Student: The target is the bacterial hydrogenase maturation factor HypA: MSIAQSLLDIIKEEMHKHNAKVLKSVRLDIGQLSAIVPESLSFCFEVMTSGTELEGAELIMKIIPLKGACKECSREFEIKEYAFECPHCSSPNIDTIAGRELSIVEMEVD

The starting binder is: GLIIPFNANGKEGASRHFTEEDLMEDLLSIFYYLIEKLGIDPKKFSAEEIRKNMSNKEMFALAKRLFKALKAQ

The two are predicted to dock like this:
Amino acid sequence: MSIAQSLLDIIKEEMHKHNAKVLKSVRLDIGQLSAIVPESLSFCFEVMTSGTELEGAELIMKIIPLKGACKECSREFEIKEYAFECPHCSSPNIDTIAGRELSIVEMEVD
Amino acid sequence: GLIIPFNANGKEGASRHFTEEDLMEDLLSIFYYLIEKLGIDPKKFSAEEIRKNMSNKEMFALAKRLFKALKAQ
Repeated sequence: MSIAQSLLDIIKEEMHKHNAKVLKSVRLDIGQLSAIVPESLSFCFEVMTSGTELEGAELIMKIIPLKGACKECSREFEIKEYAFECPHCSSPNIDTIAGRELSIVEMEVD
Repeated sequence: GLIIPFNANGKEGASRHFTEEDLMEDLLSIFYYLIEKLGIDPKKFSAEEIRKNMSNKEMFALAKRLFKALKAQ
């Protein structure tokens, strides 16, 4: 499944819902442990929008750190260096709560 | 312009888990699009062989060179 095409399909659907004609920008959160390299995704988006009405739209990306929550003591912490262990209580029972997915946060249109 | 937020709803959000293979498929699609626009015979390349032998980083570098060449026409 194409990542860039999936994003474009969603963006176009939302533009249609709002009768928007111009896409100014799209803001994305990219998980630290996602398979996505920001430069690659930005390039794919540029190629796929080149020569279309979406050409020139800005893709704004923010890397979201890998974050866990301890199942035993409920504290949240940034997971560093693959250390899936609670820094407070040493429990290995950690839920990953952020840092694995790509999310569209918002878009700006005219 | 108008800001359209995604998300409080989840149902309309685009939060997804993607793999390295998904990125390779993007890069392959773009590669074939670019060689077609450059007039290069696609039969010179096997998508299956590319998937087996090239990393995402290598494909990205190749696709960038091809796009630059296309824009220079």

All structures and outcomes here come from computed predictions, not from measurements of binding.

What does the binder substitution I4N do? Ile4 lies against target His18, Met107 and Val109, with a backbone hydrogen bond to Met107.

Tutor: Predicted affinity falls. Asn4 only grazes target Val105, and the binder's first strand changes partners, suggesting that a hydrophobic side chain here keeps it aligned.

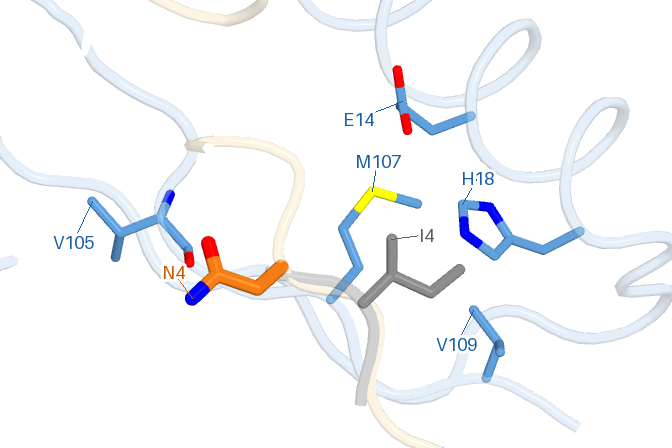
I4N near target His18, Met107 and Val109, with the old side chain gray, the new orange and target residues blue. Here and below, any dashes link polar atoms that lie close in one sampled model; only those that persist from model to model count as bonds in the text.

Student: What about I4R at that site, with Y33G, where tyrosine touches target Val47?

Tutor: The pair is predicted to bind worse. No reliable pose emerges, so neither substitution can be singled out.

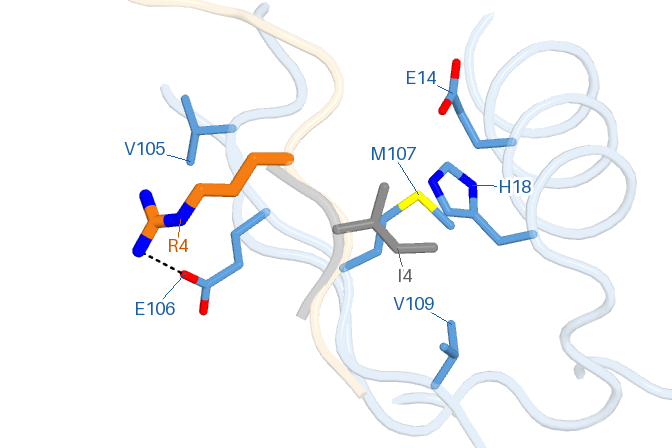
I4R near target His18, Met107 and Val109.

Student: Binder Phe6 contacts target Ile10, Glu14 and Ile104 through Met107. How does F6L fare?

Tutor: Predicted affinity holds about level. Leu6 keeps target Glu14, Ile104, Met107 and the backbone bond to Val105, apparently enough without a ring. The starting sequence remains the working design.

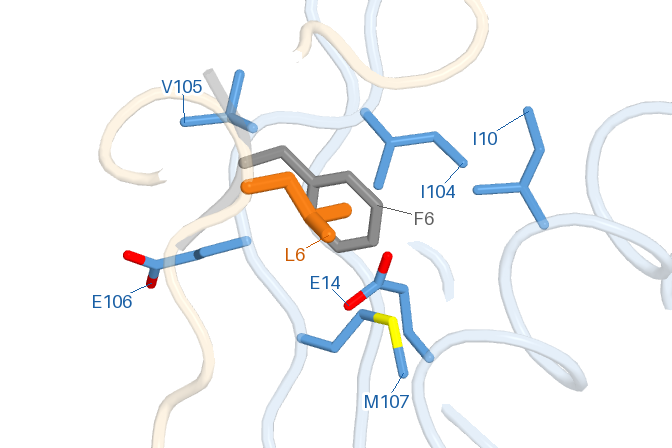
F6L near target Ile10, Glu14 and Ile104.

Student: And F6I with L2I, where leucine rests on target His18 and Val109?

Tutor: The predicted effect is about neutral, and neither is kept. Ile2 loses target His18, and Ile6 loses Ile10 and Glu106, but their backbone bonds survive and may matter more.

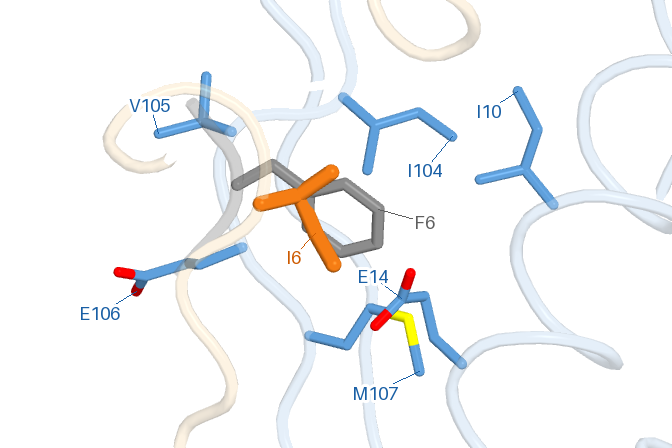
F6I near target Glu14, Ile104 and Met107.

Student: Next, I4Y on the strand comes with F60K in helix 3, where phenylalanine meets target Glu39, Ser40 and Phe43.

Tutor: This variant is less likely to bind, by the model. Its placement is uncertain, so contacts cannot explain why.

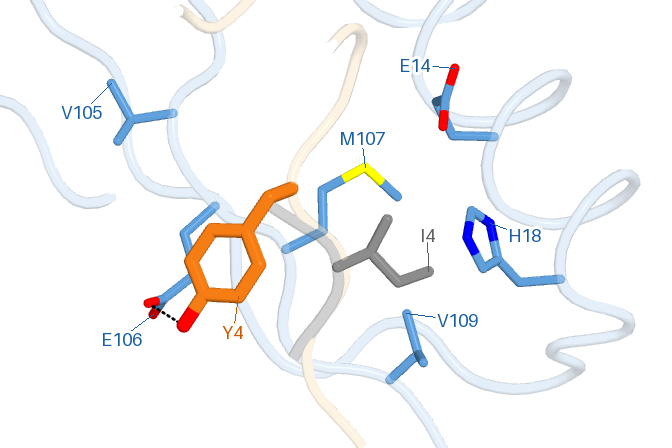
I4Y near target His18, Met107 and Val109.

Student: What if I4W alone replaces the isoleucine beside target Met107?

Tutor: Predicted affinity falls, with no dependable pose. Tryptophan is hydrophobic too, so isoleucine's size and shape probably count.

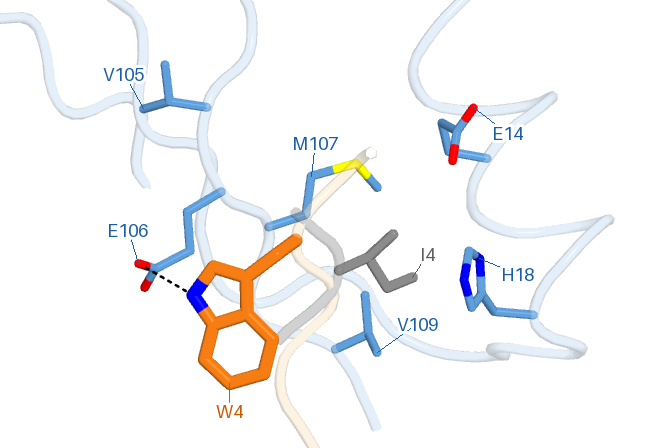
I4W near target His18, Met107 and Val109.

Student: Binder Ala63 sits against target Phe43. What follows from A63I?

Tutor: The predicted effect is strongly negative. The binder cannot be placed confidently; perhaps the space beside that ring is too tight for isoleucine.

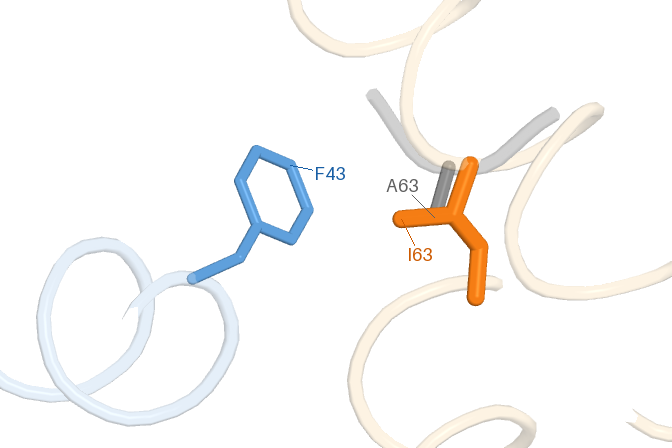
A63I near target Phe43.

Student: In helix 1, binder Ile30 touches target Phe43, Cys44, Val47 and Met48. What about I30V?

Tutor: Predicted affinity rises, and this becomes the working design. Val30 keeps the same partners. Binder Ala14 gains a backbone bond with target Ile104, binder Leu23 reaches target Val37, and binder Glu25 bonds to target Met1's backbone. The smaller side chain may let the helix settle better.

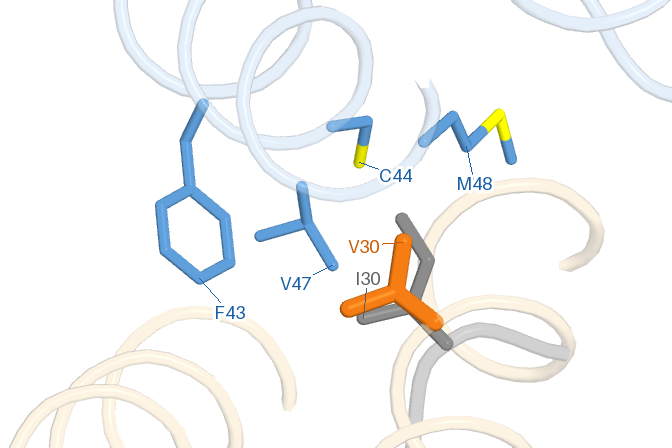
I30V near target Phe43, Cys44, Val47 and Met48.

Student: Now F6Y in the loop accompanies D22I, where aspartate bonds to target Met1's backbone and touches Ile3.

Tutor: They are predicted to bind far worse. Ile22 keeps target Ile3 but loses the hydrogen bond, Tyr6 stops packing against target Val105 through Met107, and nearby polar links break. Either the lost carboxylate or the added hydroxyl could be responsible.

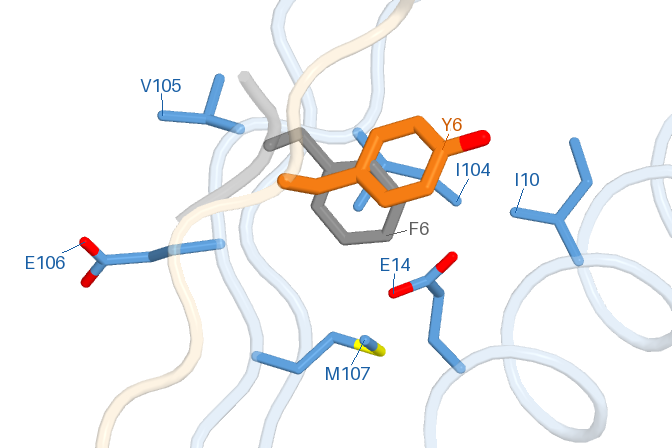
F6Y near target Ile10, Glu14 and Met107.

Student: What of G13V with D26V? Binder Gly13 grazes target Ile10, while binder Asp26 hydrogen-bonds to target Ser2 and the backbone of Ile3 and Ala4.

Tutor: Predicted affinity falls sharply. Val13 reaches target Ser6, Leu7, Leu102 and Ile104, but Val26 retains only target Cys44. Aspartate suits the exposed backbone amides at a helix's start, and losing that pairing probably outweighs the new packing.

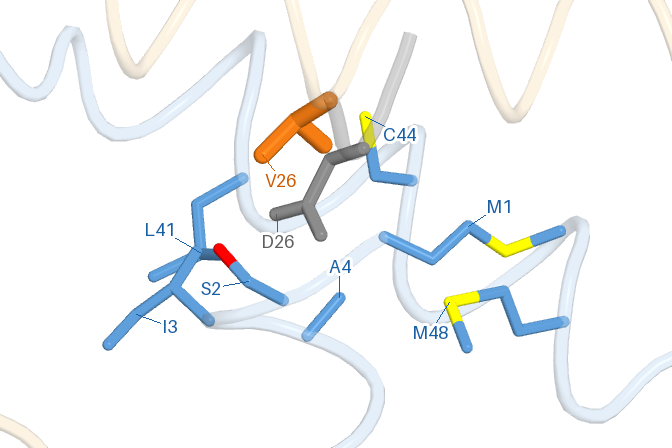
D26V near target Ser2, Ile3, Ala4 and Cys44.

Student: Binder Phe67 lies on target Phe43, Glu46 and Val47. Does F67V matter?

Tutor: Predicted affinity hardly moves, so the working design stands. Val67 touches only target Phe43, suggesting that the binder's ring is dispensable here.

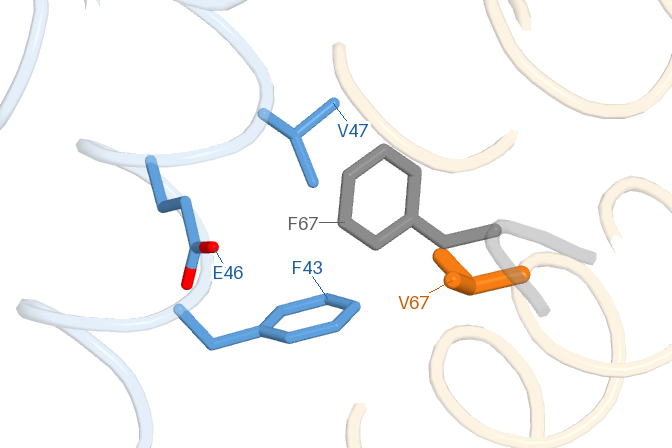
F67V near target Phe43, Glu46 and Val47.

Student: Suppose D26V comes with A14W, where alanine shares a backbone bond with target Ile104?

Tutor: The predicted effect is negative. Trp14 trades that bond for packing against target Leu7, Ile10, Leu102 and Ile104. Val26 touches target Ala4 and Cys44 without hydrogen bonds. Again, extra hydrophobic contact seems not to replace the polar anchors.

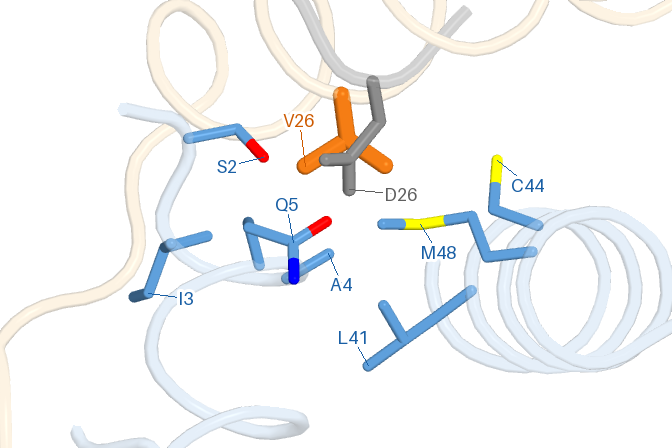
D26V near target Ser2, Ala4 and Cys44.

Student: How about L27I and K64M? The leucine contacts target Cys44, and the lysine target Phe43.

Tutor: By the model, this pair is less likely to bind. Met64 still meets target Phe43, while Ile27 scarcely reaches target Cys44. That looser fit may be the cause, though the trial doesn't isolate it.

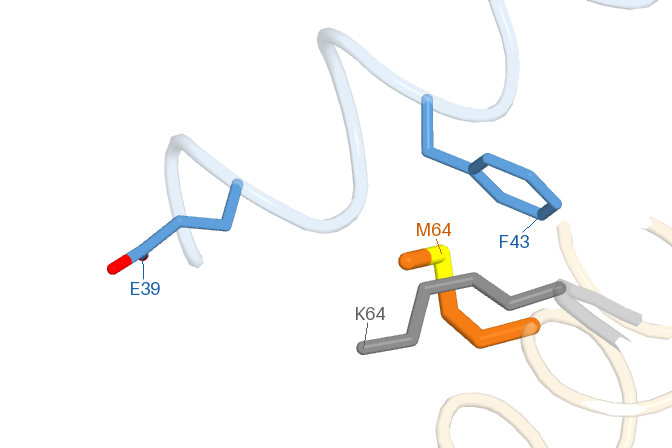
K64M near target Glu39 and Phe43.

Student: And K64F at the same site, with H17E, where histidine brushes target Arg100 and Glu101?

Tutor: Together they are predicted to bind better, and both enter the working design. Glu17 lies against both target residues, despite Glu101's like charge, and Phe64 meets target Phe43. Attraction to the arginine or contact between the rings could each contribute.

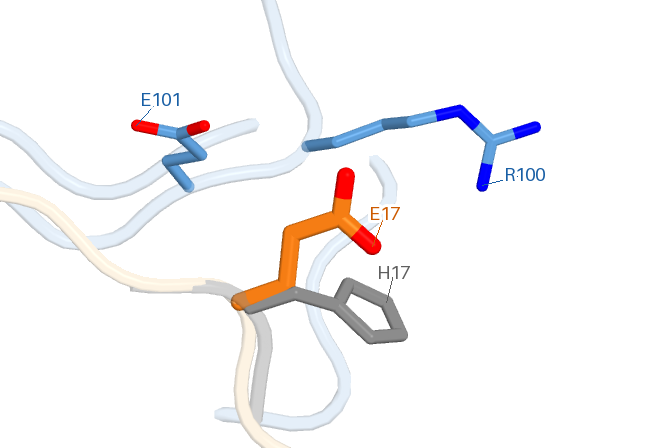
H17E near target Arg100 and Glu101.

Student: Next come L23Q and F67R. The leucine touches target Val37 and Ser40, and the phenylalanine now touches target Phe43 and Val47.

Tutor: Predicted affinity rises, and both are carried forward. Gln23 hydrogen-bonds to target Val37's backbone. Arg67 keeps the ring's partners, adding a salt bridge to target Glu46 and a hydrogen bond to Ser50. Binder Glu17 also forms a salt bridge with target Arg100. The benefit plausibly comes from adding polar links while retaining most packing.

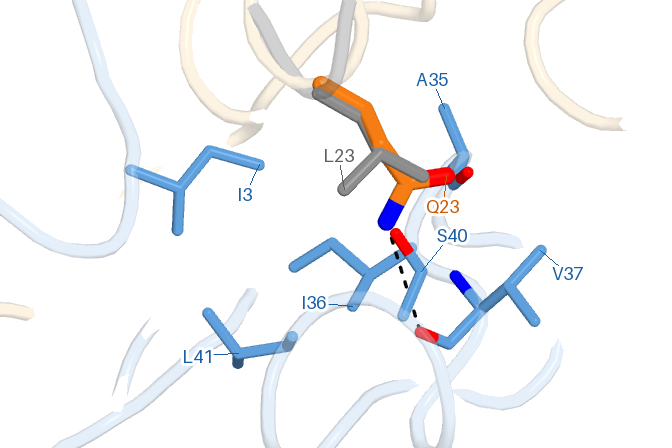
L23Q near target Val37 and Ser40.

Student: What do F18W and F60Y do? Binder Phe18 contacts target Ile3, Ile36 and Leu102; binder Phe60 contacts target Glu39, Ser40 and Phe43.

Tutor: Predicted binding is about the same, and neither is adopted. Trp18 adds target Met1 and Ser6, and Tyr60 keeps its partners. Binder Glu17 loses its salt bridge, possibly offsetting any gain.

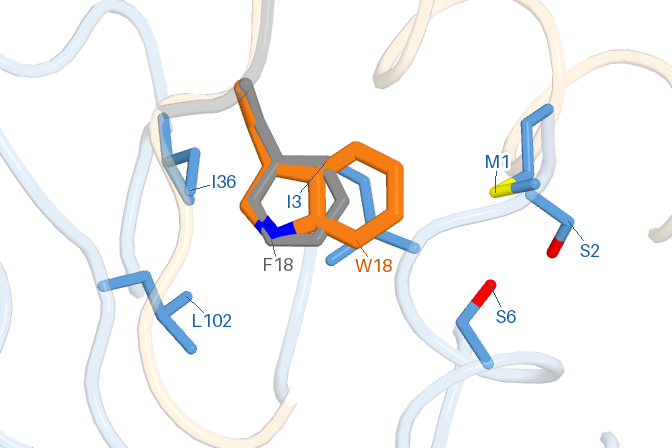
F18W near target Ile3, Ile36 and Leu102.

Student: And P5I with F6Y? The proline skims target Val105 and Glu106, next to the patch the phenylalanine covers.

Tutor: The variant is predicted to bind worse. Ile5 takes over target Glu14, Ile104 and Met107, Tyr6 moves to target Ser103, and binder Leu2 leaves target Val109. The strand appears to slip out of register.

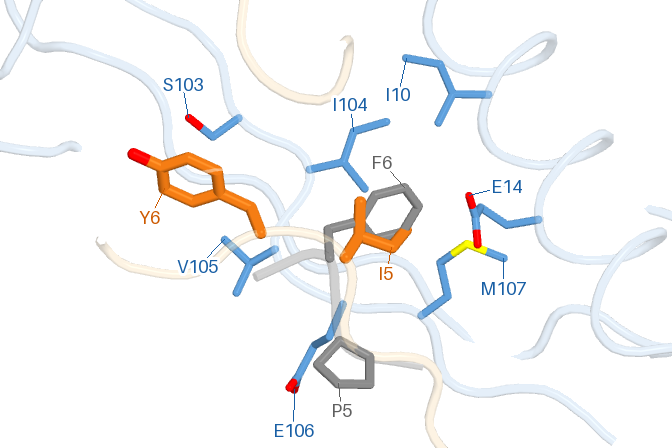
F6Y and P5I near target Glu14, Ser103, Ile104 and Met107.

Student: Which design is best overall?

Tutor: The one carrying H17E, L23Q, I30V, K64F and F67R, which has a confidently modelled interface and is predicted to bind far better than the start: GLIIPFNANGKEGASREFTEEDQMEDLLSVFYYLIEKLGIDPKKFSAEEIRKNMSNKEMFALAFRLRKALKAQ

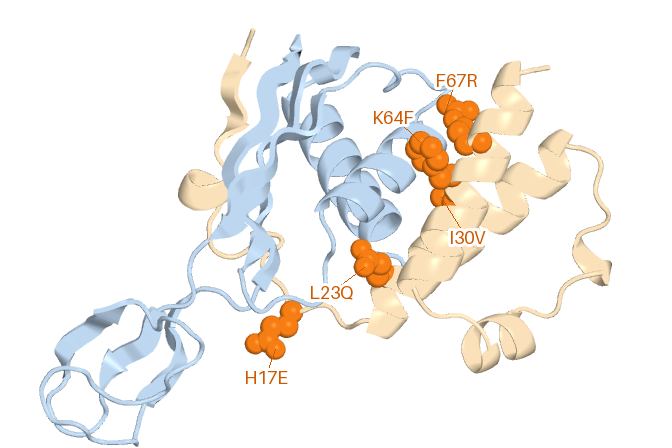
The final complex, with the target pale blue, the binder pale orange and side chains that differ from the start as orange spheres.

Student: What does this target want from a binder?

Tutor: The predictions favor a binder strand and loop paired with the target backbone from Leu102 to Val109. Binder position 4 prefers isoleucine over everything else tried, while position 6 accepts phenylalanine, leucine or isoleucine.

They also favor binder Asp22 and Asp26 hydrogen-bonding to the target's amino terminus, with an aromatic residue at 18 nearby. Around target Phe43 and Cys44, the preferred binder has compact Val30 and Ala63, along with Leu27 and rings at 60 and 64. Binder Glu17, Gln23 and Arg67 supply polar links, although these and Phe64 arrived in pairs, leaving their individual worth uncertain.

By the model, the things to avoid are polar or bulky residues at binder position 4, extra bulk at 63, and probably tyrosine at 6 or hydrophobic replacements for either aspartate.